# Changes to a minibinder against a putative pterin-4-alpha-carbinolamine dehydratase

The target was a putative pterin-4-alpha-carbinolamine dehydratase from a Marinimicrobia bacterium.

Target sequence: MSCLSENEIQDRLLELNGWNFNENAVRKTFTFETYMESIGFINRLAEIAEEANHHPDMVVGWCRIDVAFTSHDQGGVTLACIQMAKAAESVL

Starting binder: GEEEEEEEEEEAIARLRELFGGGRFLVHFFDPDRDTYHVLLRFGDDSYTTVRVEAEAVRALLAEQ

Predicted starting complex, target first:
């Protein structure tokens, strides 16, 4: 329900590789060998996000996807955001 | 000219729509300040994802054709 403190966020991010908290979101950049691999990642992540009803903000570059999770409704990072970051790792 | 730019934009939009075939393509517009295309993909009621696609990535896609 409520947003996590920065300390809580950082503690939970210790379990993940390459995620950081900045600009009021947990963020990671994913890179791929091919364009089609990056598209596959987007589609798989979108399916998981739809099931969880919690969708990322994404910026798509060439073979690169910048992913950010924050709760627009709560105005910050919640436990659900951390759970989605963990789920994004499983899509690789 | 302008005609060529319109054709490139239409091709870019078609490519972006193909890119997001797993979601519902609702809205797109170009943001010149960020040099990105903004896409809103709708999933179910009141659920959506905002995706920004770098224009450089779109140009690379078009050049590979």
């Amino acid at each position: 329900m409520s947003c996590l403190s920065e300390n809580e966020i950082q503690d939970r991010l210790l379990e993940l590789n390459g995620w950081n908290f900045n600009e009021n979101a947990v963020r990671k950049t994913f890179t791929f060998e091919t364009y089609m691999e990056s598209i596959g990642f987007i589609n798989r992540l979108a399916e998981i996000a739809e099931e969880a009803n919690h969708h990322p903000d994404m910026v798509v570059g060439w073979c690169r996807i910048d992913v950010a999770f924050t709760s627009h409704d709560q105005g910050g990072v919640t436990l659900a955001c951390i759970q989605m970051a963990k789920a994004a790792e499983s899509v690789l | 000219g302008e005609e060529e730019e319109e054709e490139e934009e239409e091709e870019a939009i078609a490519r972006l729509r193909e890119l997001f075939g797993g979601g519902r393509f609702l809205v797109h517009f170009f943001d010149p300040d960020r040099d990105t295309y903004h896409v809103l993909l709708r999933f179910g009621d009141d659920s959506y994802t905002t995706v920004r696609v770098e224009a450089e990535a779109v140009r690379a896609l078009l050049a590979e054709q």

All structures and binding outcomes were predicted computationally, and none was measured.

## F43N + L61W + E64L

Binder F43, in strand 2, contacted target A46, E50 and H55. In helix 2, L61 met target Y35 and E64 met target W62. Replacing all three was predicted to be neutral, and the starting design remained the current lead. Binder N43 hydrogen-bonded to target H55, while W61 added target I39 and L64 added target Y35, gains that perhaps only offset the lost phenylalanine packing.

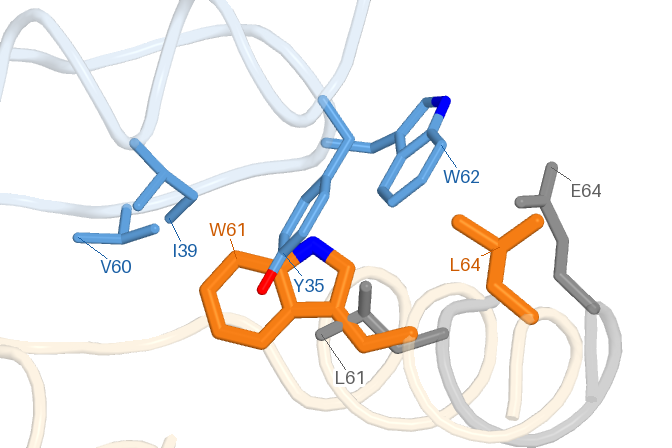
L61W and E64L near target Y35, I39 and W62, with old side chains gray, new ones orange and target residues blue. Throughout, dashed lines are the polar contacts of just the one model drawn; only those that persist from model to model count as bonds in the text.

## T49M + A60R + L61F

Binder T49, in strand 3, grazed target H55 and P56, while A60 and L61 rested on target W62 and Y35, respectively. The variant was a better predicted binder and became the current lead. M49 packed against target A46, P56 and M58, whereas R60 and F61 kept the old partners. Methionine's longer nonpolar reach plausibly helped, although it was not tested alone.

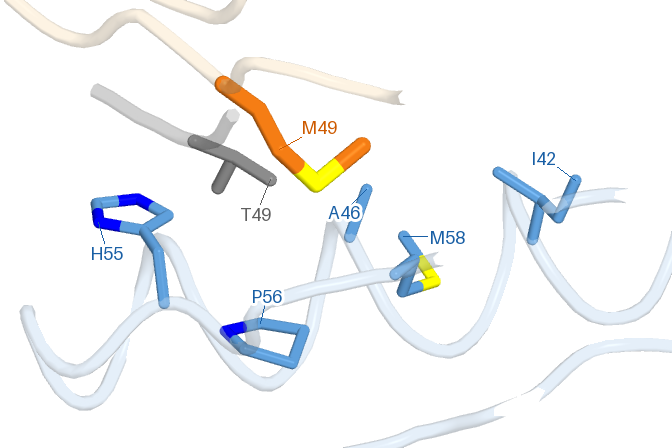
T49M near target A46, P56 and M58.

## F20N + F43M

Binder F20, in a loop, lay against target I42, and F43 against target A46. The pair of changes was computed to be unfavorable and was dropped. N20 contacted target I39 and hydrogen-bonded to target N43, and M43 reached target A46 and E50. A polar amide may have been a poor substitute for nonpolar packing against this target helix.

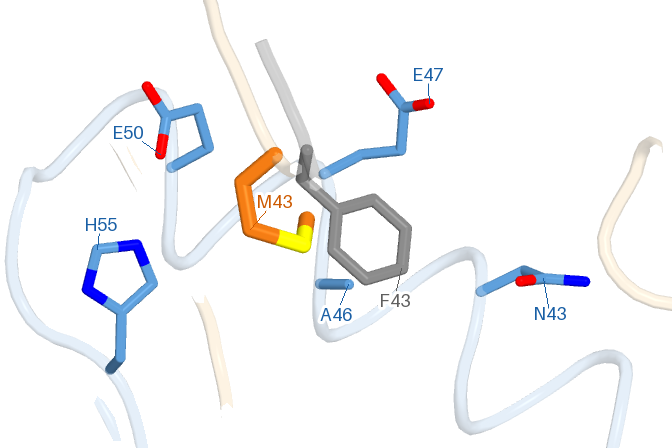
F43M near target A46 and E50.

## E54R + E64D

Binder E54, in strand 3, paired with the backbone of target V60, touched target G61 and formed a salt bridge with target R64. Binder E64 contacted target W62. The changes were predicted to weaken binding and were not kept. R54 retained the backbone pairing but bridged to target D66, while the shorter D64 scarcely reached target W62. The new salt bridge apparently did not repay these losses.

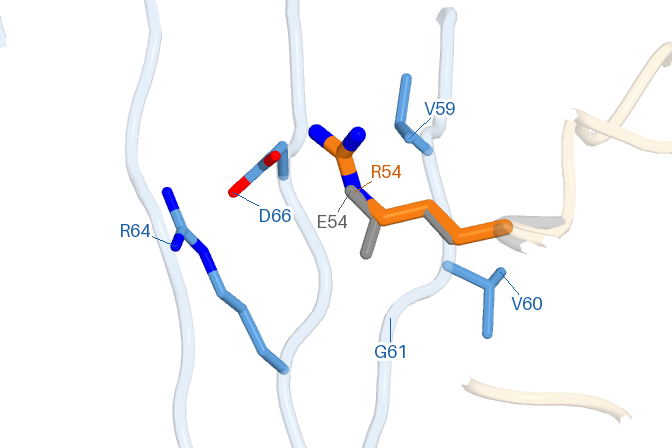
E54R near target V59, R64 and D66.

## F43M + S47E

Binder F43 touched target A46, and S47, in strand 3, hydrogen-bonded to target E50. This variant was predicted to be neutral, leaving the current lead in place. M43 contacted target A46 and E50, while binder E47 met target N53 and hydrogen-bonded to target H55, probably an even trade of polar contacts.

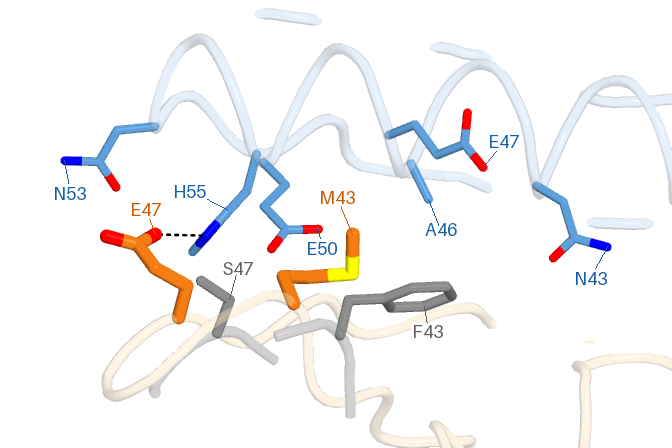
F43M and S47E near target A46, E50, N53 and H55.

## R52W + V53R

In strand 3, binder R52 formed backbone hydrogen bonds with target M58 and V60 and lay on target V59, while V53 contacted target V60. The changes were predicted to be strongly deleterious and were discarded. No reliable complex was obtained. Placing a charge against nonpolar target V60 may have disrupted the strand pairing, but the bulky tryptophan could also have been responsible.

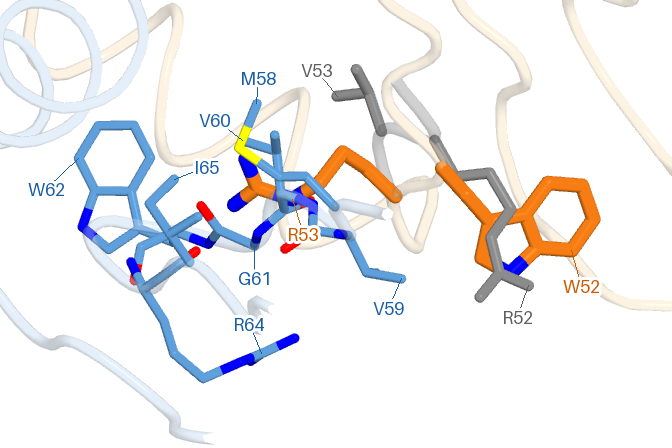
R52W and V53R laid onto the earlier pose, near target M58, V59 and V60.

## F43M + V53F

Binder F43 and V53 contacted target A46 and V60, respectively. Their replacement was computed to be favorable, and both changes were carried forward. M43 stayed on target A46, F53 spanned target V60 and I42, and binder F20 gained contact with target N43. Because earlier variants containing F43M had brought no gain, the larger nonpolar side chain at 53 was the likelier contributor.

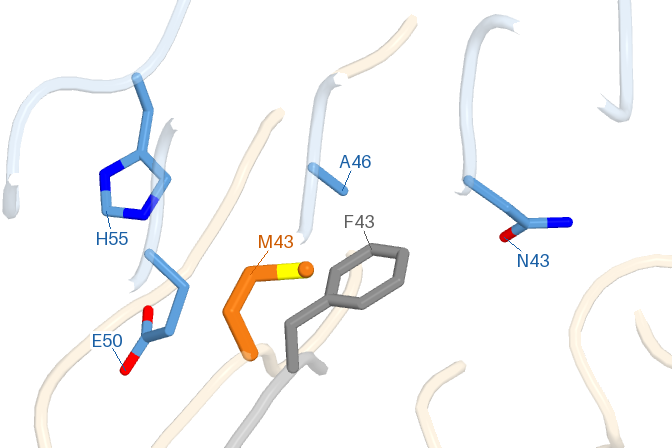
F43M near target N43, A46, E50 and H55.

## G44R + F53H

Binder G44, in strand 2, lightly touched target E50, and F53 covered target I42 and V60. Predicted to be neutral, the combination was not adopted. R44 lay against target E50 and bonded to it through the binder backbone. H53 kept target V60 and exchanged target I42 for packing and a hydrogen bond with target Y35. The new polar contacts may have balanced lost nonpolar ones.

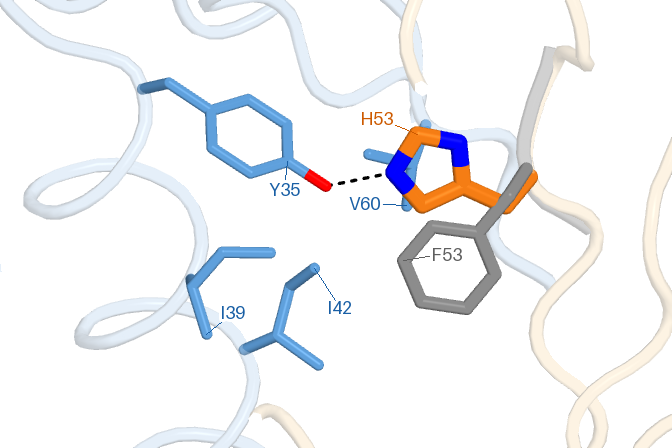
F53H near target Y35, I42 and V60.

## G44P + R52P + E54M

Binder G44 bordered target E50, R52 and E54 paired with the target strand, and E54 also bridged to target R64. The variant was a far poorer predicted binder and was rejected. It could not be placed on the target with confidence. Proline lacks a backbone amide hydrogen, so R52P plausibly broke the pairing, although the other changes may have contributed.

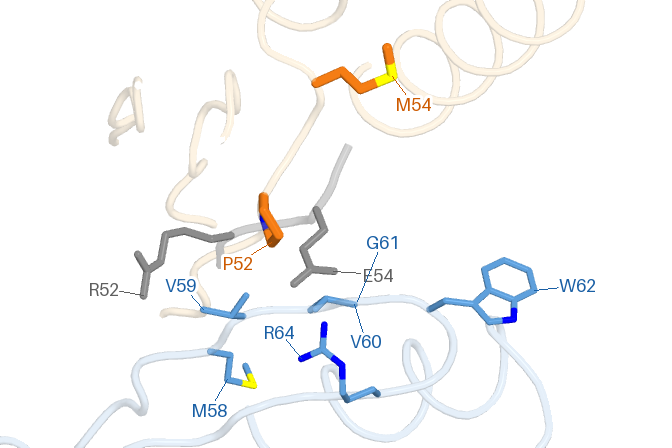
E54M and R52P laid onto the earlier pose, near target M58, V60 and R64.

## V51A + A57L

Binder V51, in strand 3, contacted target M58, and A57, in helix 2, sat against target G61 and W62. These changes were predicted to weaken binding greatly and were dropped. A51 still touched target M58 and L57 added target V60, but binder F20, M49 and F53 lost target N43, A46 and I42, respectively. Leucine may have wedged the binder away from the target helix, with alanine offering less support.

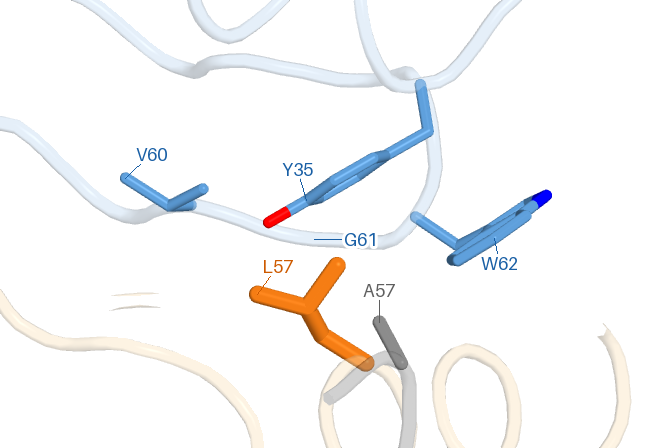
A57L near target V60, G61 and W62.

## H38D + F53V

Binder H38, in strand 2, had no consistent target contact, whereas F53 touched target I42 and V60. The variant was computed to be unfavorable and was set aside. D38 likewise found no partner, and V53 reached only target V60. This supported a role for the ring at 53, though an indirect effect of H38D remained possible.

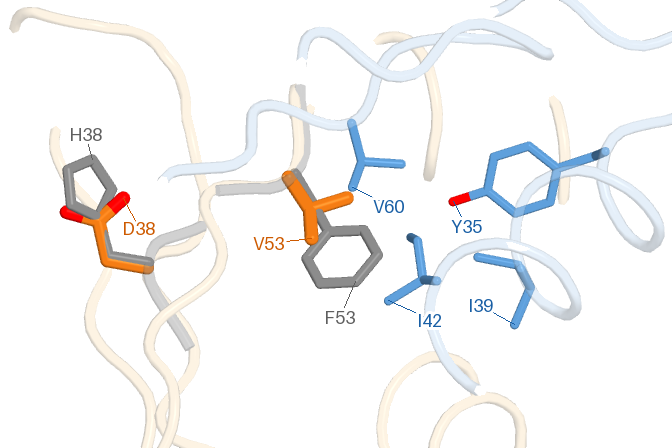
F53V and H38D, shown with target I42 and V60.

## E54R + A57L

Binder E54 held the salt bridge to target R64, and A57 adjoined target G61 and W62. Together the changes were predicted to be strongly deleterious, and neither was kept. No dependable binding geometry emerged. Both had appeared in unfavorable variants, and charge reversal may have compounded crowding.

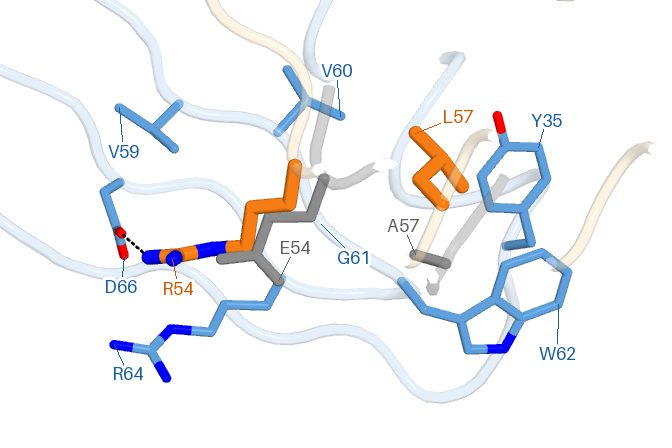
E54R and A57L near target G61, W62 and R64.

## R24L + Y48F

Binder R24, in a loop, brushed target A46, and Y48, in strand 3, brushed target H55. The changes were predicted to be neutral, and the current lead stood. L24 made no persistent contact and F48 remained marginal, suggesting that both positions were peripheral.

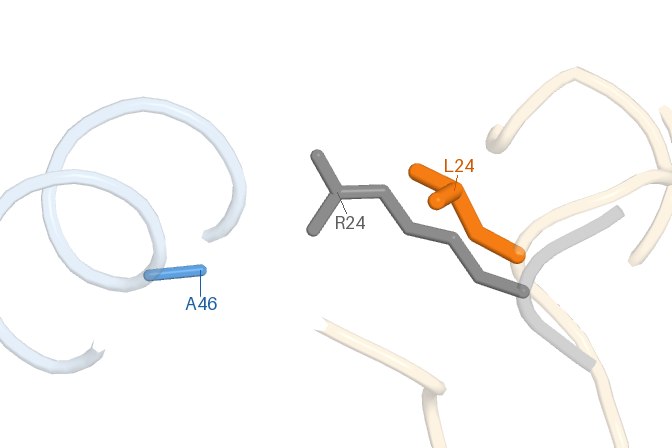
R24L near target A46.

## E54L + A57T

Binder E54 engaged target V60, G61 and R64, and A57 met target G61 and W62. This variant was a poorer predicted binder and was not retained. L54 preserved the backbone pairing and touched target V59, while T57 added target Y35 and a hydrogen bond to the backbone of target W62. Losing the salt bridge, or adding bulk at 57, probably outweighed these gains.

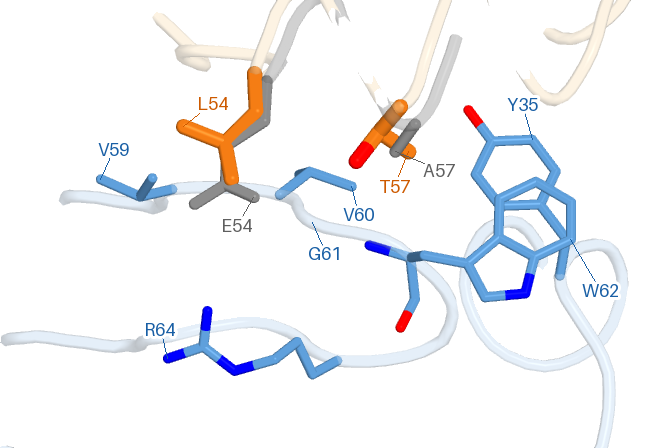
E54L and A57T near target Y35, V59, W62 and R64.

## E54S + A57W

Binder E54, the partner of target R64, was shortened, and A57, beside target G61 and W62, was enlarged. The result was computed to be highly unfavorable and was discarded. With no trustworthy complex, the cause was uncertain, but tryptophan may not have fitted, and serine could not form the salt bridge.

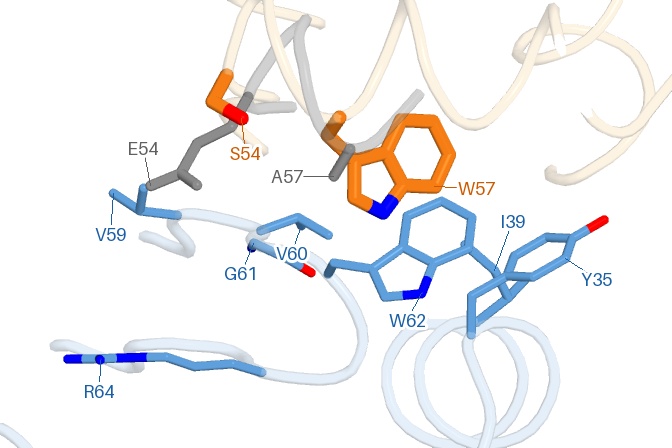
A57W and E54S near target G61, W62 and R64.

## E9R + G23L

Neither binder E9, in helix 1, nor G23, in a loop, contacted the target consistently. The changes were predicted to be beneficial and entered the current lead. Neither new residue made a steady contact, although binder E54 gained packing against target V59. The contacts did not readily explain the improvement.

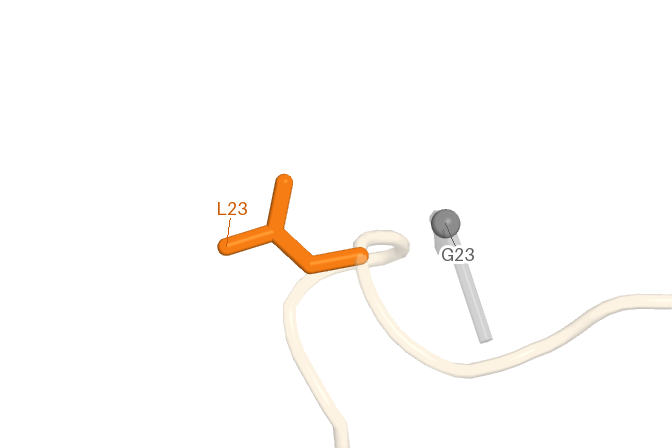
G23L, with no target residue close enough to be drawn.

## L41V + Y48Q + F61I

Binder L41, in strand 2, skimmed target I42, Y48 skimmed target H55, and F61 lay against target Y35, M36 and W62. The variant was a much poorer predicted binder and was rejected. V41 lost its contact, Q48 stayed marginal and I61 no longer reached target M36. Binder L19, M49 and V51 also lost packing, suggesting that smaller side chains had loosened the wider interface.

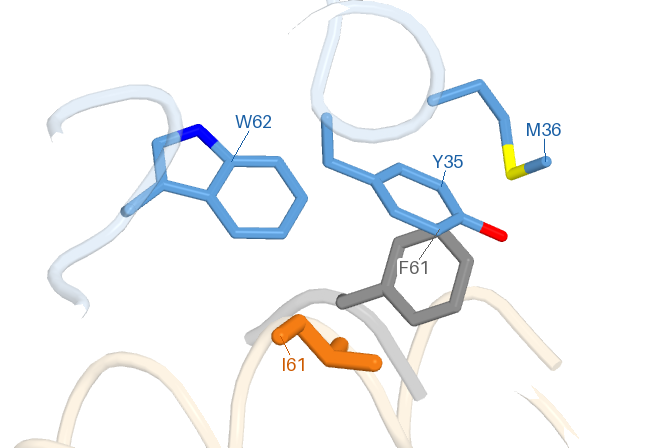
F61I near target Y35, M36 and W62.

## F20L + V51I

Binder F20 contacted target I39, I42 and N43, and V51 contacted target I42 and M58. The changes were predicted to strengthen binding and were kept. L20 retained only target I42, and I51 only target M58, but the backbone of binder L19 bonded to target N43 and binder L23 reached target A46. The smaller leucine may have let the loop settle against the target helix.

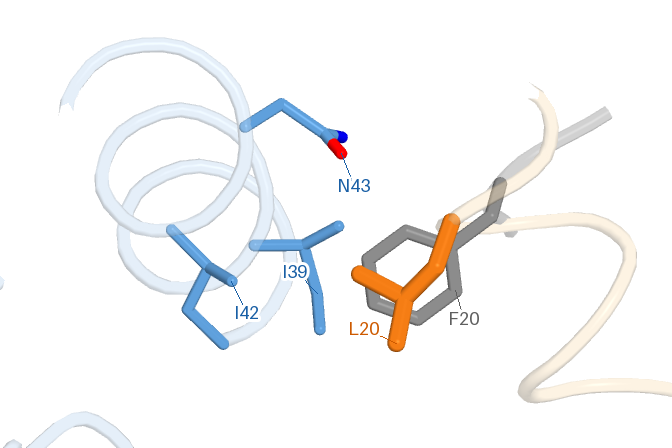
F20L near target I39, I42 and N43.

## E9R + F20L + G23L + F43M + T49M + V51I + V53F + A60R + L61F

The best design combined these changes and was a far better predicted binder than the starting design.

Final binder: GEEEEEEEREEAIARLRELLGGLRFLVHFFDPDRDTYHVLLRMGDDSYMTIRFEAEAVRRFLAEQ

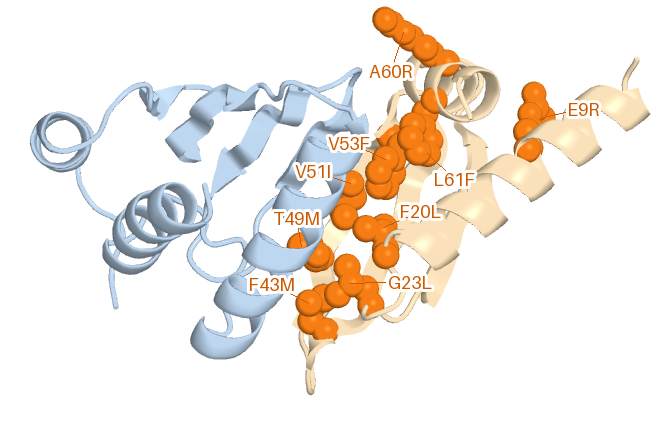
The final complex, with the target pale blue, the binder pale orange and changed side chains as orange spheres.

The predictions favored a binder strand paired through the backbones of positions 52 and 54 with target M58 and V60, with glutamate at 54 bridging to target R64. Along this strand they favored sizeable nonpolar side chains: M49 and I51 against target M58, and F53 across target I42 and V60. Binder L19, L20, L23 and M43 extended the nonpolar cover along the target helix, while a small A57, R60 and an aromatic F61 met the region around target W62 and Y35.

The predictions disfavored variants that replaced binder E54, enlarged A57, put proline or tryptophan at 52, arginine at 53 or asparagine at 20, or shrank the side chains at 41, 51 or 61. Because changes always came in combinations, these preferences for individual positions remained inferences.